# Nanobody contacts along the strand and loops of a GNAT acetyltransferase

An aspartate on a surface loop marked one edge of the site, which ran from there across neighbouring strands to a helix. The target was a GNAT family N-acetyltransferase from the Parcubacteria group, and the binder a nanobody, numbered sequentially along its chain. All structures and binding effects were estimates from a prediction model, not measurements.

Target sequence: MEEKMTVQVSRFTTQTLRISSWREGCEVGHAYLYIMTNDLHDAPFGLVEDVFVEDQYRNQGVGHELMIKLMSLSKQAGVYKLIATSRDDGTRQSVHDWYERLGFKKYGVEFRIDIK

Starting nanobody: QVQLQESGGGSVQAGGSLKLSCAASGRGVGRYYMGWFRQAPGQDREFVATILFLPPGEYADSVKGRFTISRDNAKNTGYLQMNSLKPEDTAVYYCAAGRGANLPSPEAYDYWGQGTQVTVSS

The predicted pose of the binder on its target:
Amino acid sequence: MEEKMTVQVSRFTTQTLRISSWREGCEVGHAYLYIMTNDLHDAPFGLVEDVFVEDQYRNQGVGHELMIKLMSLSKQAGVYKLIATSRDDGTRQSVHDWYERLGFKKYGVEFRIDIK
Amino acid sequence: QVQLQESGGGSVQAGGSLKLSCAASGRGVGRYYMGWFRQAPGQDREFVATILFLPPGEYADSVKGRFTISRDNAKNTGYLQMNSLKPEDTAVYYCAAGRGANLPSPEAYDYWGQGTQVTVSS
């Protein structure tokens, strides 16, 4: 009997949504929602990426509008958690405060490696 | 470990509507996407529609614009709203749940219901 130690890969399906806000026929902001699953959890989870608002529309509720819709979609999708990330380099305190007002908690740290 | 139970089938005249339901139960049902397939006598099982976790769904060309797939994740239930029914829609309709890649293919689905009959008369 020959024992063979191998690495195996299994694939799972995700759903990605782009949420956009519009004023006078122009897109003024967007956000991305990833709905991800694996076989260790009974429900999917969500990840927020690339929340963006055009400069001239900042402080007019566009970001809030995007995040309220994104959080509503996350609840509709049945996620058990929603993750948002933001740089922790001292330049993003207003974003971190905003996420906390939306109900997010600081939970962990992000590690990043750039792939060339 | 996922069980699927269809309901809502029946007989209608051409041009009518029906709404099928698929109740899902078991561990981890929320991590599966849902699909509908149908089979007429003497034919292969045919893809009808599929939905991931959120709309919109994807549809076979033969039903596009007439059928709408949806799901209520809080109730673990999928739905197929069938409007403008034609005699060609007569079949047993199967609910399916899966995690595979090629969503129109039956091989993408791990669990199947027992089917519900839809009969559309001229």

Each variant was made from the working design, the best so far, and compared with it. All substitutions were in the binder.

## CDR1 and the target's Asp42 loop

The first variant combined G28R, R31Y and L52I. Binder Gly28 had grazed target Asp42, and Leu52 had rested on target Thr13 and Gln15. Arg31 had formed a salt bridge with Asp42, touched Asp39 and hydrogen-bonded to the His41 backbone. Predicted association was strongly disfavored relative to the working design. No reliable pose emerged; losing the salt bridge may have contributed.

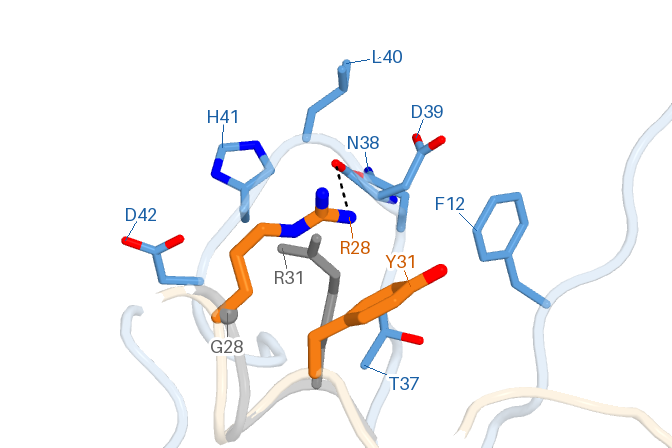
R31Y and G28R beside target residues Thr37 to Asp42, with old side chains gray, new ones orange and target residues blue. In every panel, a dashed line is a polar contact in that particular model; some don't hold up in repeat predictions, and the text doesn't count them.

Y33F came with P106V and A108E; of the original residues, only Tyr33 had a steady contact, with target Thr13. According to the model, the set likely had no effect on binding. Phe33 kept that contact, suggesting that the hydroxyl was dispensable, although binder Leu52 lost its own contact with Thr13.

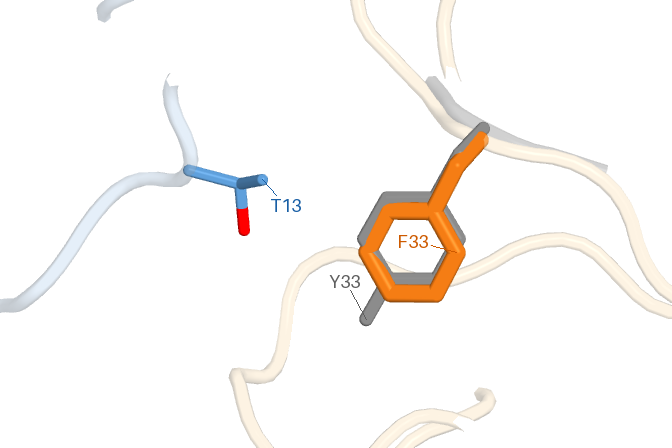
Y33F next to target Thr13.

Y33F was then joined by G30S and F53Y. Gly30 had brushed target Asp42, Ala43 and Pro44, while Phe53 had lain against target Ile35, Thr37 and Pro44, its backbone bonded to Gln15. The computed verdict was neutral. Ser30 met Ala43, and Tyr53 exchanged Thr37 for Ala77, so this surface apparently accepted another aromatic ring.

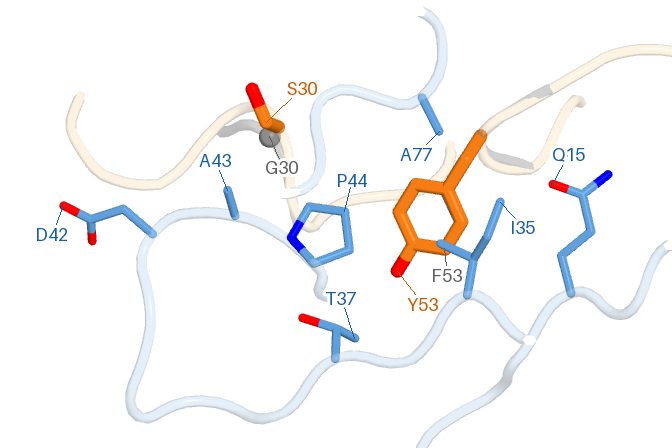
F53Y and G30S near target Ile35, Ala43, Pro44 and Ala77.

## CDR2 between strand and helix

G28D, L52D and F53D placed carboxylates beside target Asp42 and at two hydrophobic contacts spanning target Thr13 to Pro44. In the prediction, this binder fell far short of the working design. It had no dependable pose, plausibly because burying charge against uncharged groups is costly.

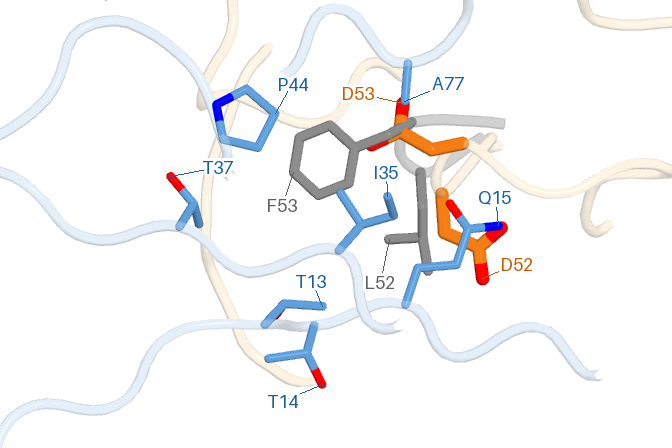
F53D and L52D laid onto the earlier pose, near target Thr13, Gln15 and Ile35.

The next variant carried G30A, L52I and L54E. Leu54 had nestled among target Leu17, Leu73, Gln76 and Ala77, with a backbone hydrogen bond to Gln15. Predicted affinity was greatly diminished. The complex could not be placed with confidence, and glutamate in that largely nonpolar patch was a likely cause, though not an isolated one.

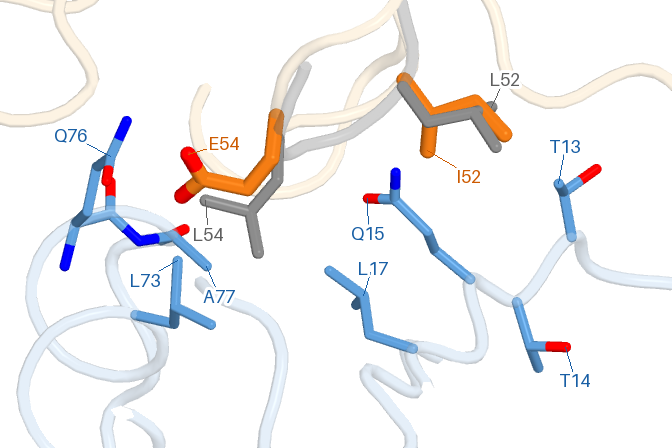
L54E and L52I laid onto the earlier pose, near target Gln15, Leu17 and Leu73.

G30N and L52S altered the light contact with the target loop and the leucine on target Thr13 and Gln15. This variant appeared in the model to bind less strongly. Asn30 only skimmed the loop and Ser52 scarcely reached Gln15, suggesting a loss of useful packing, even though binder Phe53 now touched Thr13.

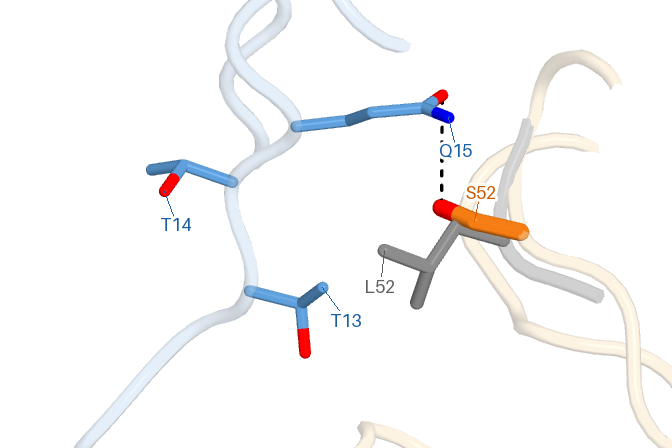
L52S beside target Thr13, Thr14 and Gln15.

R27T and V29T changed two residues that grazed target Asp42, and L54K replaced the leucine facing the target helix. Modelled association was heavily disfavored. No credible pose resulted, consistent with the patch around target Leu73 disfavoring charge of either sign.

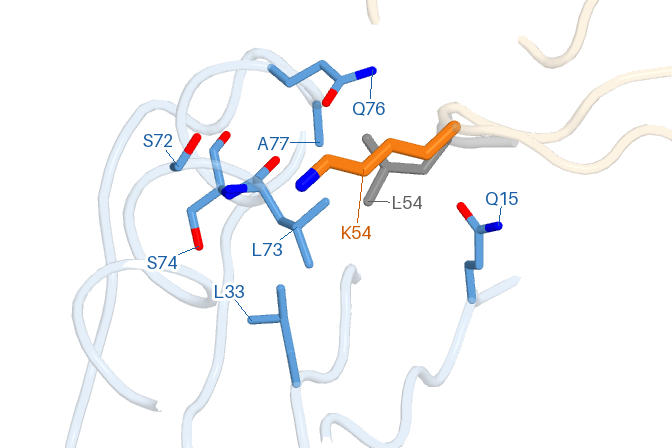
L54K laid onto the earlier pose, near target Leu73, Gln76 and Ala77.

## Where the two binder loops met the target

V29Y, R31N and P55N replaced the salt-bridging arginine and two marginal contacts, Val29 at target Asp42 and Pro55 at target Gln15 and Gln76. The model indicated that they likely weakened binding. Asn31 bonded to the backbone of target Asn38 and His41 but could not form a salt bridge. Binder Phe53 and Gly100 lost their hydrogen bonds to target Gln15 and Thr13, and Leu54 left target Leu17, suggesting a wider loosening.

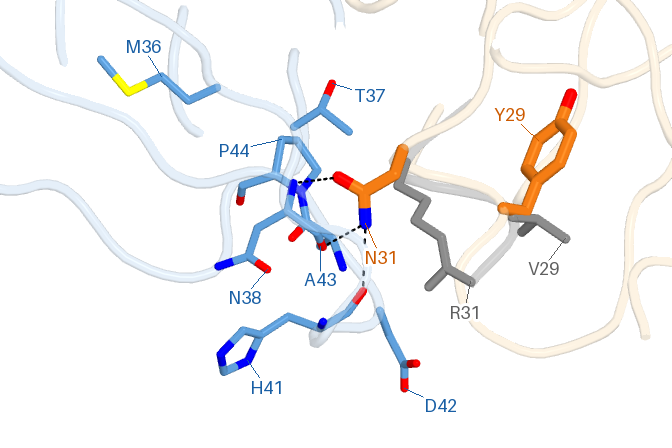
R31N and V29Y near target Thr37, Asn38, His41 and Asp42.

F53W and L54K changed the adjacent residues that covered target Ile35 and Leu73. The computed effect was severely detrimental. With no trustworthy pose, either the larger ring or the charge could have been responsible.

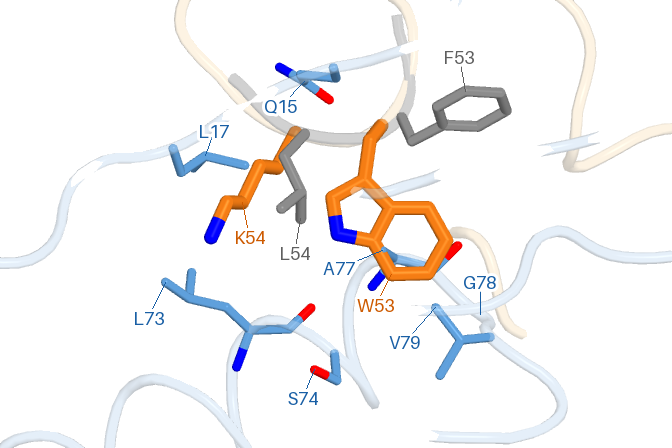
F53W and L54K laid onto the earlier pose, near target Leu17, Leu73 and Ala77.

G28M, G30E and R31Y replaced both glycines and the arginine beside target Asp42. This binder was predicted to underperform the working design. Met28 touched Asp42, Glu30 made no lasting contact, and Tyr31 lay across target Asp42 to Pro44 and Gly78. The added packing apparently did not offset the lost salt bridge and binder Asn73's weakened hold on the helix.

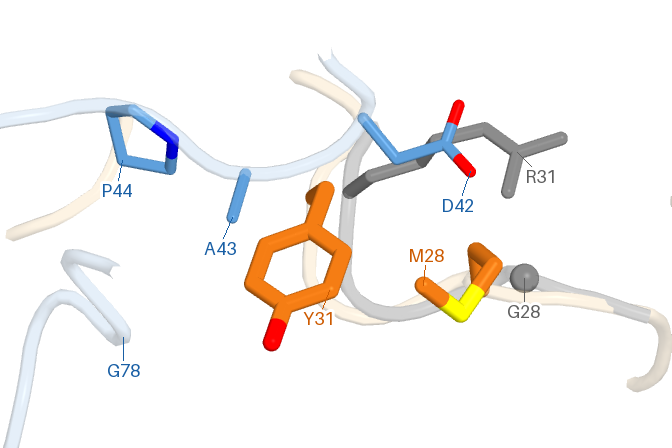
R31Y and G28M near target Asp42, Pro44 and Gly78, with the old binder laid onto the new pose.

G28F, F53L and P55Q altered two peripheral contacts and the ring on target Ile35, Thr37 and Pro44. Expected affinity declined. Phe28 reached target Asp42 and Gln55 remained marginal, while Leu53 kept its backbone bond but packed only against Pro44. Leucine probably covered too little of this surface.

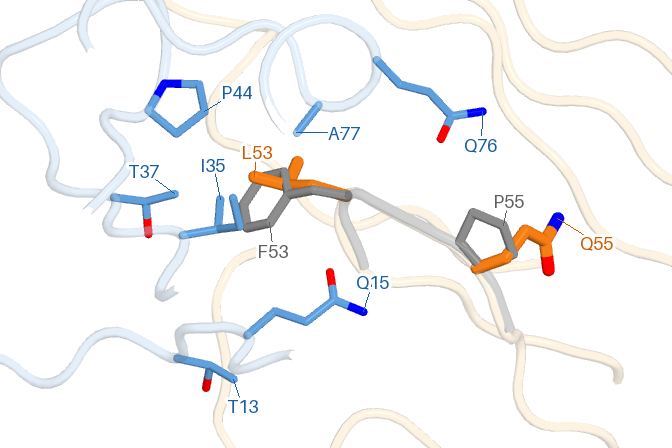
F53L and P55Q near target Gln15, Ile35, Thr37 and Pro44.

F53W was next paired with L54I, again at the residues covering target Ile35 and Leu73. The variant seemed, by prediction, to bind more strongly, and it became the working design. Trp53 spread over target Thr14, Gln15, Ile35, Thr37 and Ala77, while Ile54 preserved the leucine's contacts. The broader ring plausibly supplied the gain, although neither substitution was tested alone. Because this variant differed from the F53W and L54K pair only at position 54, lysine accounted for that earlier loss.

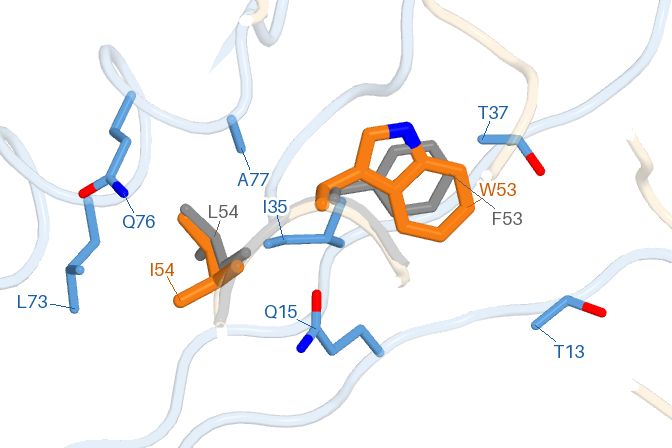
F53W and L54I among target Gln15, Ile35, Thr37, Leu73 and Ala77.

## CDR3 and the surface around target Thr13

R31P, Y33D and L103M followed. Arg31 had held the target loop from Thr37 to Asp42, Tyr33 had rested on target Thr13, and Leu103 had brushed it. Predicted association was far less favorable than for the working design. The pose was uncertain; proline would remove the arginine's polar contacts and might distort CDR1.

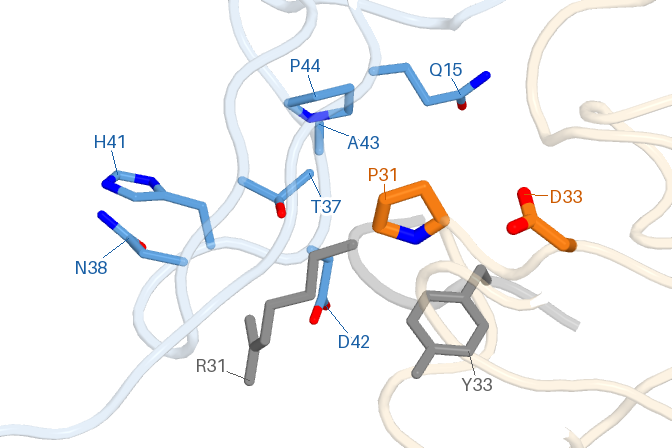
R31P and Y33D near target Gln15, Thr37, His41 and Asp42.

L52D and R99Y replaced the leucine on target Gln15 and an arginine that touched target Phe12 and bonded through its backbone to Thr13. From the model, they likely reduced binding sharply. No convincing pose was found, as with the earlier variant containing Asp52, so the tyrosine's role remained unclear.

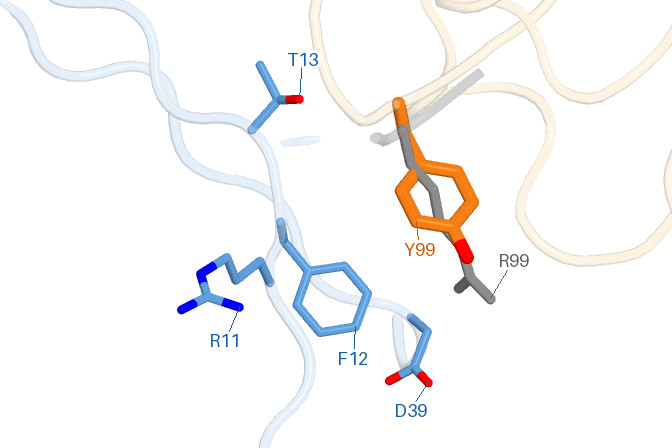
R99Y near target Arg11, Phe12, Thr13 and Asp39.

R31N and I54T changed the partners of target Asp42 and of the Leu73 patch. The modelled verdict was strongly unfavorable. The binder had no settled pose, perhaps because a charge pair and hydrophobic packing were weakened together.

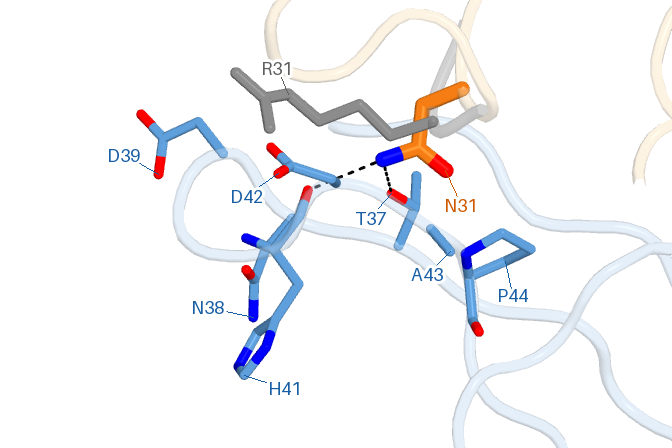
R31N beside target Thr37, Asp39, His41 and Asp42.

V29A, G30L and R99I came next. Val29 had grazed target Asp42, Gly30 had shared a backbone hydrogen bond with it, and Arg99 had contacted target Phe12 and Thr13. This binder was computed to outperform the working design and replaced it. Leu30 packed against target Ala43 and Gly78, and Ile99 against Phe12, Thr37, Asn38 and Asp39 while still bonding to Thr13. Binder Arg27 also gained a salt bridge with Asp42. Any of these could have helped.

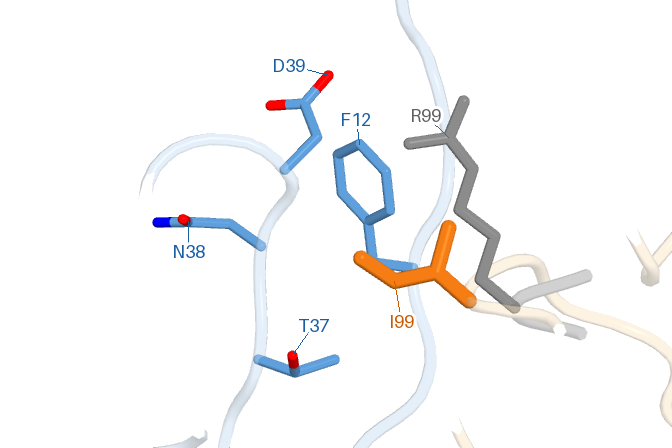
R99I among target Phe12, Thr37, Asn38 and Asp39.

G28N, E58I and P104R replaced the glycine grazing target Asp42 and two residues without steady contacts. Predicted affinity improved, and all three were retained. Asn28 packed against Asp42, but the other two stayed clear of the target and some packing elsewhere was lost, so the contacts did not fully explain the gain.

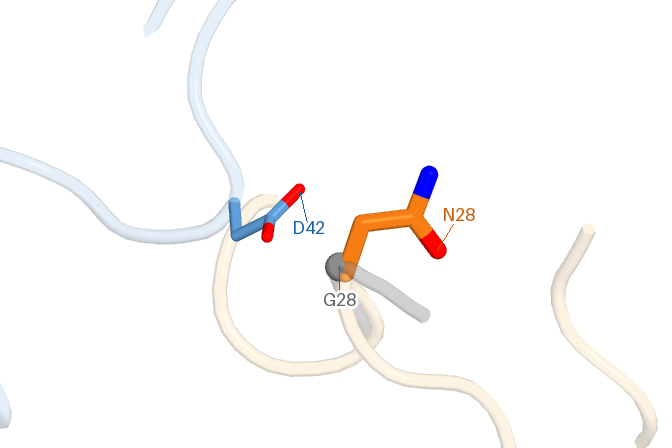
G28N beside target Asp42.

## The interface as a whole

The best design carried G28N, V29A, G30L, F53W, L54I, E58I, R99I and P104R. Its interface was confidently modelled, and its predicted binding far exceeded that of the starting nanobody.

Final sequence: QVQLQESGGGSVQAGGSLKLSCAASGRNALRYYMGWFRQAPGQDREFVATILWIPPGIYADSVKGRFTISRDNAKNTGYLQMNSLKPEDTAVYYCAAGIGANLRSPEAYDYWGQGTQVTVSS

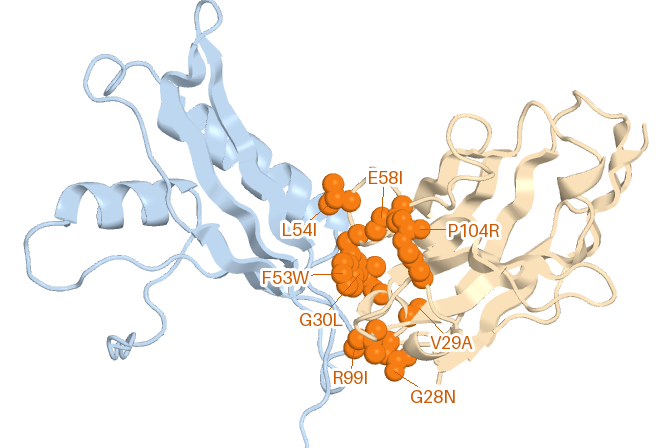
The final complex, with the target pale blue, the binder pale orange and side chains differing from the start as orange spheres.

The predictions favored a hydrophobic CDR2, with leucine at binder position 52, an aromatic ring at 53 over target Ile35 and Thr37, and leucine or isoleucine at 54 against target Leu17 and Leu73. Backbone hydrogen bonds from positions 53 and 54 to target Gln15, and from 99 and 100 to target Thr13, accompanied this packing. At the Asp42 loop they favored arginines at binder positions 27 and 31, which finally supplied the salt bridge and backbone hydrogen bonds, respectively. An aromatic residue at 33 and aliphatic residues at 30 and 99 also suited the site. Although substitutions were always tested in groups, the predictions argued against replacing Arg31, shrinking Leu52, or placing charged side chains at positions 52 to 54.